A lone histidine stood out in this site, the only aromatic ring on a largely helical surface of glutamines, charged side chains and scattered hydrophobic residues. It belonged to our target, a predicted periplasmic protein from Shewanella, represented here by what may be a single domain.

The target sequence was: MSHVGSVVVNNNKLDKQKSQRYFNNQQVERDINHLELQRKKVIKKRDNQLNALKNRGRWASNNLAGATWQQSLAQEMQAITQQADTLVSTIDRQIAQLKTEFR

The starting design, a 90-residue minibinder, was: MSRRRRRLDRLEELFDRYERLLESLGRGPDPWLQEQVEAVAAMYEAGPEDEEERERLGRHIDRQLDSLFEILRDDLEYFAEQEARLRRER

A model of the two together, with the target as the first chain:
């Protein structure tokens, strides 16, 4: 079953007329555009969060306190990256599915 | 009640509104979004004993809340527009 949450277009379309097919394609295109916008925001937010953490890491020292700080910072960066990558993958699957629904 | 708890309550309220809006459009909620809201609530309730772990988890929860609010706000706005479009097309 291809139903994925809020962005999945209803698959139970009745294709009786040319104008109905045209409206359905427009709705699929709007859903794809919405997802593309969300994808860009997710990537931008990831990059901003990582840059902020990298700037904090630039001030780390060579002492023991600095080494502990670096490990904690690396764990946070990995979590940010994994979360964003999961969401981008989900969005990409939804977009790919929607593209198969054009008529 | 803590600020983080209040934000979590507000997120759950926003998700409920999102579910109702999608139902009116004949769609279902995004299972990934549902899982993320549940996961943030579970992280909030975990409460690790170590202070450093609590602080890291708290910062992670705050970032998760920021992201989920943004996603849900964007979806609510988009689907509210789709509902209004359908009403005009009648």

Every structure and binding effect you will hear about was predicted by computer, and none was measured.

That histidine was the target's His34. The binder's third helix ran past it, with Tyr78 resting against it and Asp75 hydrogen-bonded to it. Along the same helix, Glu70 and Asp74 paired with the target's Lys45 and Lys41, and Arg59 and Arg63 with its Glu76. From the binder's second helix, Trp32 touched the target's Leu87 and Thr90.

A script chose each round's mutations, always in the binder, and applied them to the best design so far, which I'll call the parent sequence.

We began with R85K, and predicted affinity fell sharply. Arg85, on the third helix, had leaned against the target's Arg30 despite their like charges. With lysine, no reliable complex emerged. The swap kept the positive charge, and the old contact did little to explain so large an effect.

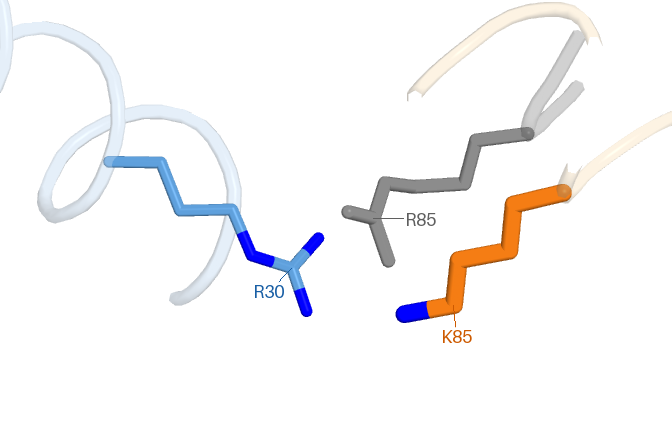
R85K beside the target's Arg30, with the old side chain gray, the new one orange and target residues blue, as in all the close-ups. Dashes in these pictures mark polar contacts in a single prediction; the text follows the consensus of the predictions, so the two can differ.

Round two combined L22H and D75H, and computed binding went down. Position 22, on the first helix, made no lasting target contact either way. Asp75 had hydrogen-bonded to the target's Ser6, His34 and Gln38, whereas histidine kept only Gln38. A compact carboxylate may have suited that polar cluster better, though the first-helix change could also have mattered.

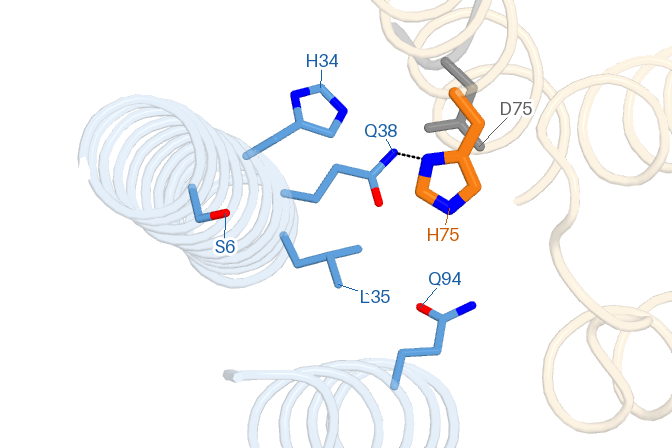
D75H among the target's Ser6, His34, Leu35, Gln38 and Gln94.

Next came Y78N with R85N, a pair predicted to be very harmful. The binder's Tyr78 had lain against the target's Arg30, Asp31 and His34 and hydrogen-bonded to Asp31. Asparagine lacks both the broad ring and the reach, which plausibly contributed to the binder's uncertain placement. However, Arg85's contact with the target's Arg30 was at stake too.

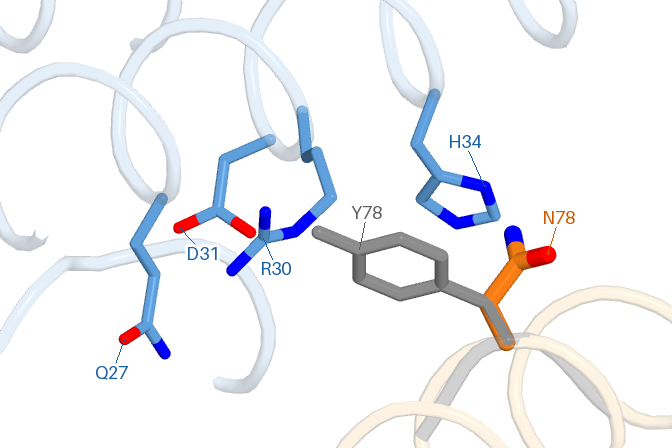
Y78N laid onto the earlier pose, near the target's Gln27, Arg30, Asp31 and His34.

With Y18F and F79Y, the modelled interaction got weaker. Both binder residues had met the target's Ser6, Tyr18 through a hydrogen bond from the first helix and Phe79 through packing from the third. Neither replacement held a steady contact. Removing the hydroxyl accounted for the missing bond, but the two effects could not be separated.

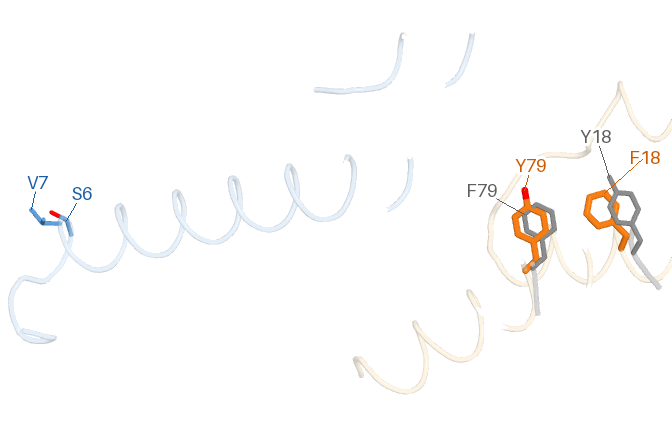
F79Y and Y18F near the target's Ser6 and Val7.

The round five variant, L22F with Q82W, was expected to be a much weaker binder. Leu22 had no regular target partner, while Gln82, on the third helix, had hydrogen-bonded to the target's Arg30. Tryptophan is bulky and cannot accept that bond as glutamine does, but without a trustworthy pose this remained only a possible cause.

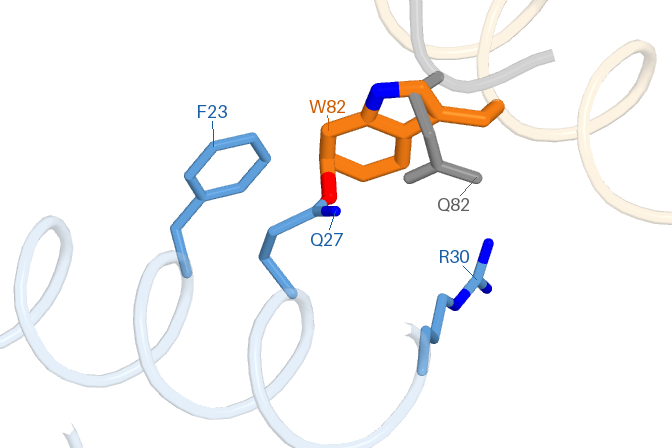
Q82W with the target's Phe23, Gln27 and Arg30.

Round six brought R56L and R63K, and a steep fall in predicted affinity. On the third helix, Arg56 had just grazed the target's Ser72 and Gln75, while Arg63 had paired with its Glu76 and lain against its Ile80. The variant found no convincing placement. Leucine gave up hydrogen bonding, and lysine may have imitated arginine's longer, flat-ended side chain poorly.

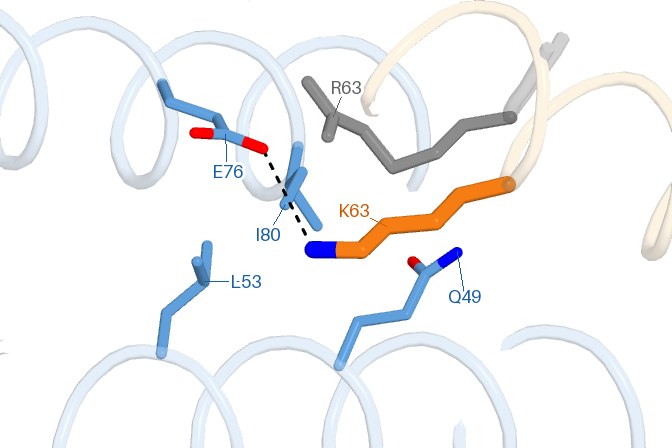
R63K among the target's Gln49, Leu53, Glu76 and Ile80.

When Q64P and F79V went in together, computed binding dropped a long way. The binder's Gln64 had touched and hydrogen-bonded to the target's Gln83, and its Phe79 had rested on the target's Ser6. Proline interrupts helical hydrogen bonding and valine is a mediocre helix former, so a disturbed third helix could explain the unresolved binding mode.

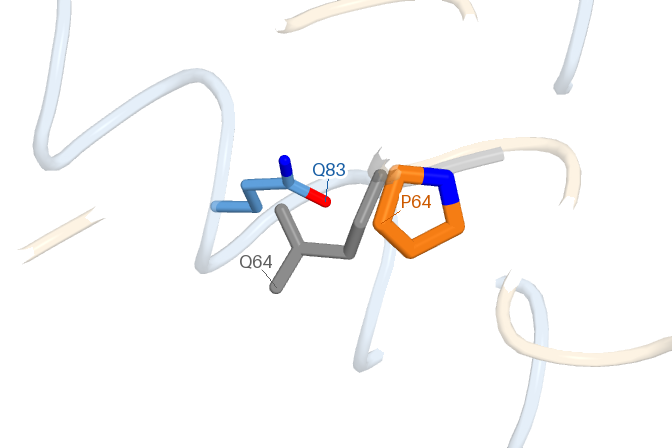
Q64P laid onto the earlier pose, beside the target's Gln83.

Round eight's mutations, R27Q and R59M, were predicted to be severely harmful. Arg27, in a binder loop, had formed a salt bridge with the target's Asp31. Arg59 had done likewise with the target's Glu76, although it also sat near the target's positively charged Arg56. Neutral replacements could form neither bridge, perhaps explaining why no dependable arrangement appeared.

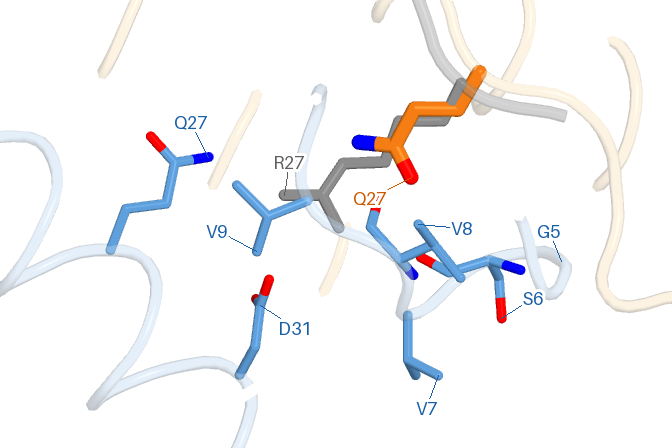
R27Q laid onto the earlier pose, near the target's Gly5 through Val9, Gln27 and Asp31.

Then came E70D, and predicted affinity rose. This third-helix position formed a salt bridge with the target's Lys45 both before and after, but the binder shifted on the target. An acid shorter by one methylene may have favored a better seating, though the contact itself did not explain the gain. E70D entered the parent sequence.

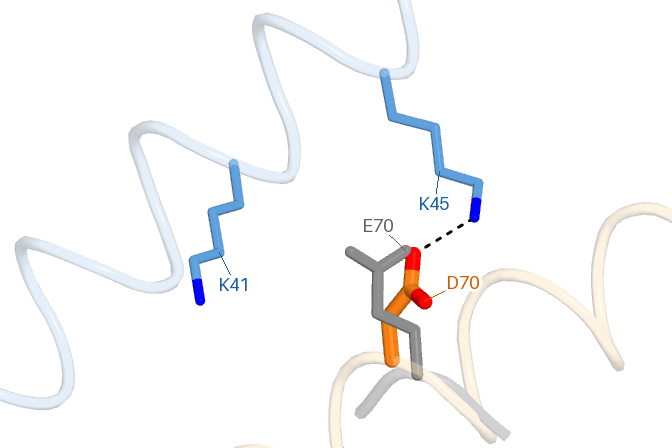
E70D with the target's Lys41 and Lys45.

In round ten, Q36F made the modelled interaction far weaker. Gln36, on the second helix, had no persistent contact with the target, and the phenylalanine variant could not be placed with confidence. The contacts offered no explanation.

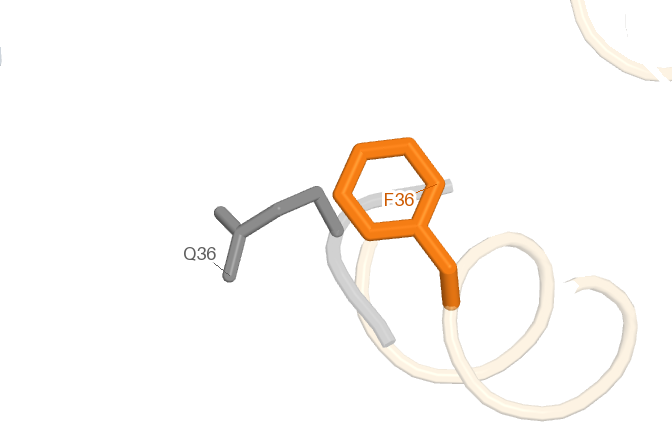
Q36F laid onto the earlier pose, with no target residue close enough to draw.

Round eleven paired Q36F with S67L, and computed binding went up. The binder's Phe36 now rested on the target's Leu87. On the third helix, Ser67 had only brushed the target, whereas leucine settled against its Lys41 and Lys45, whose long carbon stems offer a greasy surface. The binder's Trp32 also gained the target's Leu35, Gln38 and Ile91.

Since Q36F alone had lowered predicted affinity, S67L made the difference in that background, perhaps by filling a gap between the proteins. Whether phenylalanine added anything remained open. Both mutations were carried forward.

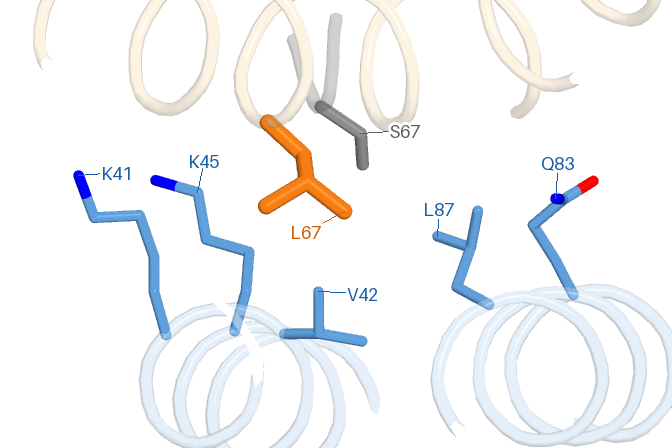
S67L among the target's Lys41, Val42, Lys45, Gln83 and Leu87.

With R63H and D74E, we had what was expected to be a far weaker binder. Arg63 had lain along the target's Gln49 and Ile80 and paired with its Glu76; histidine, shorter and mostly neutral, kept none of this. Position 74 retained its salt bridge to the target's Lys41, but the binder shifted and its Trp32 lost some packing. The contacts pointed toward position 63, without isolating it.

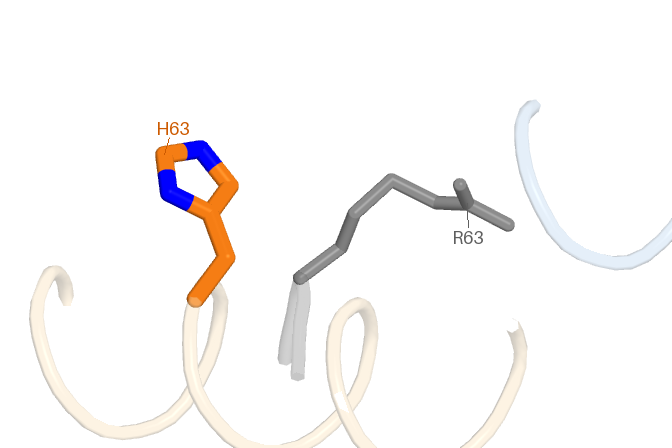
R63H with the old binder laid onto the new pose and no target residue near enough to draw.

Round thirteen introduced W32L and L67E, and predicted affinity plunged. The binder's Trp32 had spread across the target's Leu35, Gln38, Leu87, Thr90, Ile91 and Gln94. Leucine met only the target's Ser89, in a different binding arrangement. Glu67 still touched the target's Lys45 but lost Lys41, and formed no salt bridge with either. Giving up hydrophobic bulk at these positions probably unseated the binder.

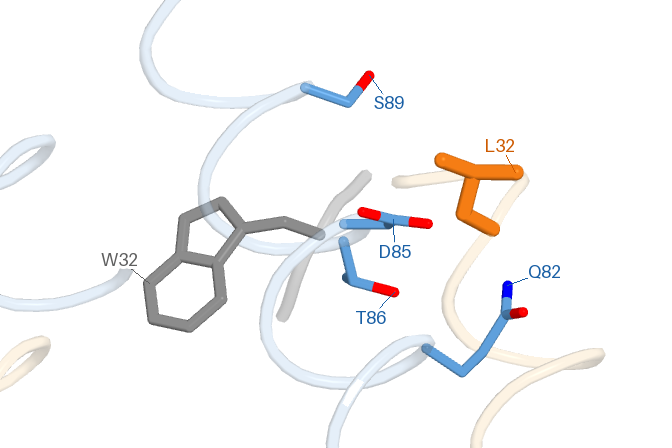
W32L with the old binder laid onto the new pose, near the target's Gln82, Asp85, Thr86 and Ser89.

The combination of E52L and Q64N was predicted to be harmless, leaving binding about level. Both third-helix positions were marginal at this stage. Position 52 traded a glancing contact with the target's Ser72 for one with Thr68, and position 64 still skimmed the target's Gln83. Little seemed to be at stake, and the parent sequence stayed as it was.

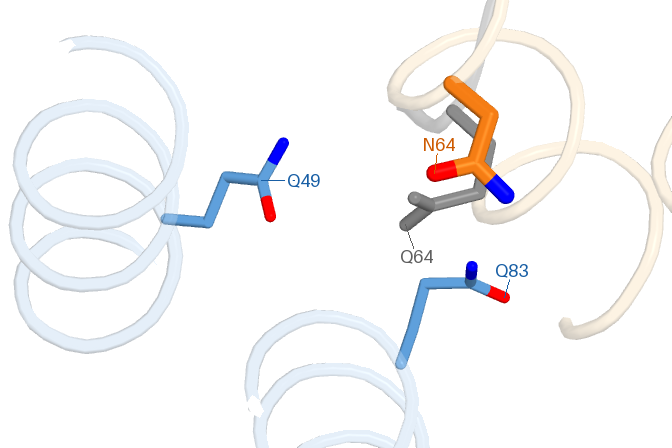
Q64N near the target's Gln49 and Gln83.

In round fifteen, I71V and R85Y made the modelled interaction stronger. The binder's Val71 kept the backbone hydrogen bond to the target's Gln38 and added packing against Gln38 and Lys41, suggesting that a smaller side chain let the helix nestle in. Tyr85 had no steady target contact, so the like-charge encounter with the target's Arg30 disappeared. That relief might have helped, but neither mutation was tested alone.

Elsewhere, the binder's Trp32 exchanged the target's Leu35 for Val42, and its Asp70 lost the bridge to the target's Lys45. Both mutations joined the parent sequence.

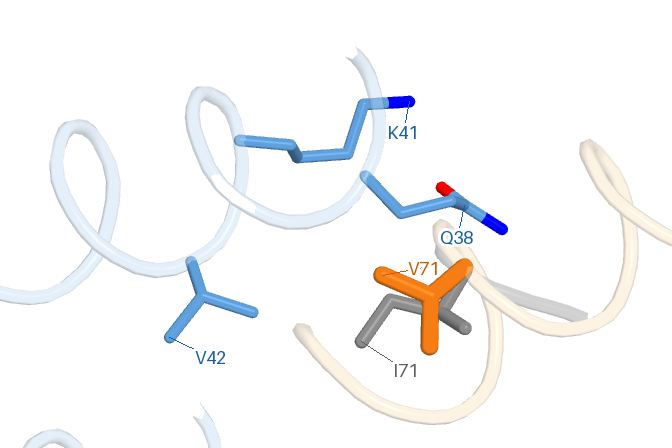
I71V with the target's Gln38, Lys41 and Val42.

After R56Q and R59Y, computed binding went down drastically. By now the binder's Arg56 had been hydrogen-bonding to the target's Ser72 and Gln75 and lying against Gln75 and Glu76, while its Arg59 paired with Glu76. No credible pose was found for the variant. Removing both positive charges beside that glutamate was a likely cause.

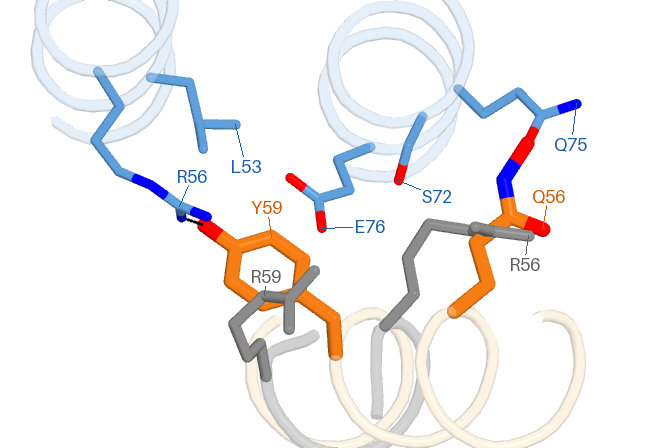
R56Q and R59Y with the target's Leu53, Arg56, Ser72, Gln75 and Glu76.

Round eighteen's predecessor, A39R with R56L, was predicted to be strongly harmful. On the second helix, Arg39 reached the target's Gln83, where alanine had made no lasting contact. The binder's Leu56, however, merely touched the target's Ser72, without arginine's hydrogen bonds, and Trp32 lost its contact with the target's Val42. The missing polar network may have outweighed the new contact, or Arg39 may itself have been disruptive.

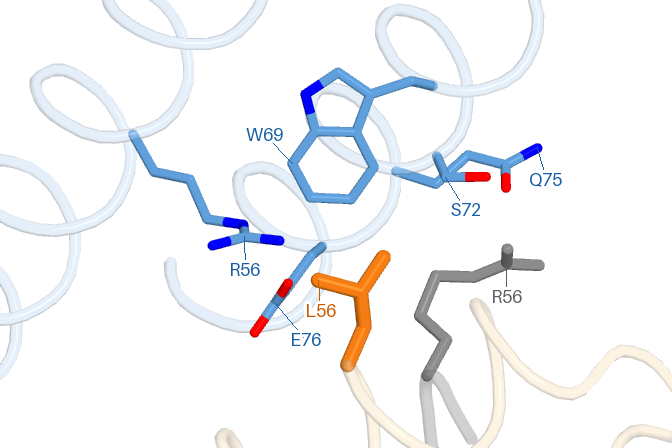
R56L among the target's Arg56, Trp69, Ser72, Gln75 and Glu76.

With Q64L and D66R, predicted affinity fell heavily. On the third helix, Gln64 had rested against the target's Gln83, and Asp66 had lightly touched its Lys45. Leucine removed an amide from a polar neighborhood, and arginine put a positive charge near that lysine. Either might have contributed, but the pose was too uncertain to tell.

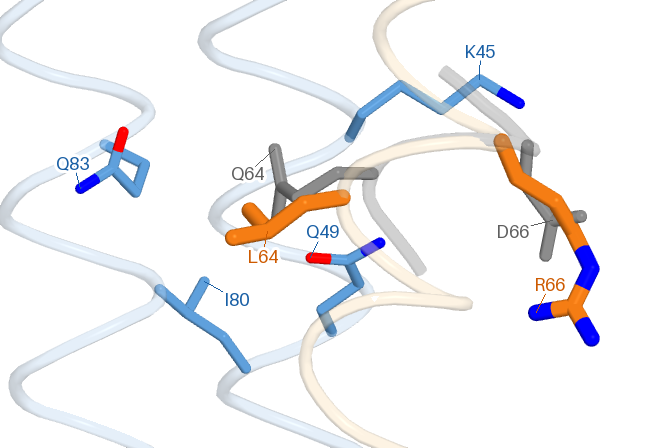
Q64L and D66R near the target's Lys45, Gln49, Ile80 and Gln83.

The best design overall was therefore the one from round fifteen, carrying Q36F, S67L, E70D, I71V and R85Y. It had a confidently modelled interface and was expected to be a much stronger binder than the starting design.

Its sequence was: MSRRRRRLDRLEELFDRYERLLESLGRGPDPWLQEFVEAVAAMYEAGPEDEEERERLGRHIDRQLDLLFDVLRDDLEYFAEQEAYLRRER

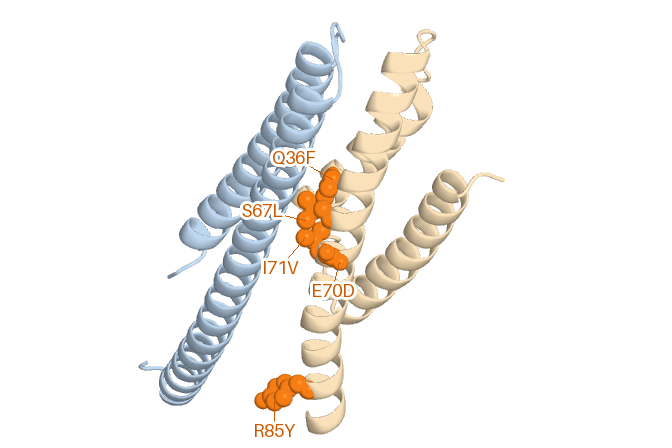
The whole final complex, with the target pale blue, the binder pale orange and side chains that differ from the start shown as orange spheres.

So what did this target want? Bearing in mind that most mutations came in pairs, the predictions favored a hydrophobic center. The binder's large Trp32 covered the target's Gln38, Val42, Thr90 and Ile91, its Phe36 met Leu87, and its Leu67 and compact Val71 lay along the target's stretch from Gln38 to Lys45.

Around that center, they favored matched polar groups. Binder arginines at 56, 59 and 63 surrounded the target's Glu76, and another at 27 faced its Asp31. The binder's Asp74 paired with the target's Lys41, while its Asp75 and Tyr78 supplied a short acid and a hydrogen-bonding ring beside the target's His34. Aspartate was preferred to glutamate at binder position 70, although its salt bridge did not last.

The predictions argued against shrinking Trp32 or Tyr78, replacing those arginines, putting proline in the third helix, introducing Phe36 without Leu67, and using lysine at position 85. Above all, they favored a binder that packed snugly against this surface while keeping the surrounding charged partners in place.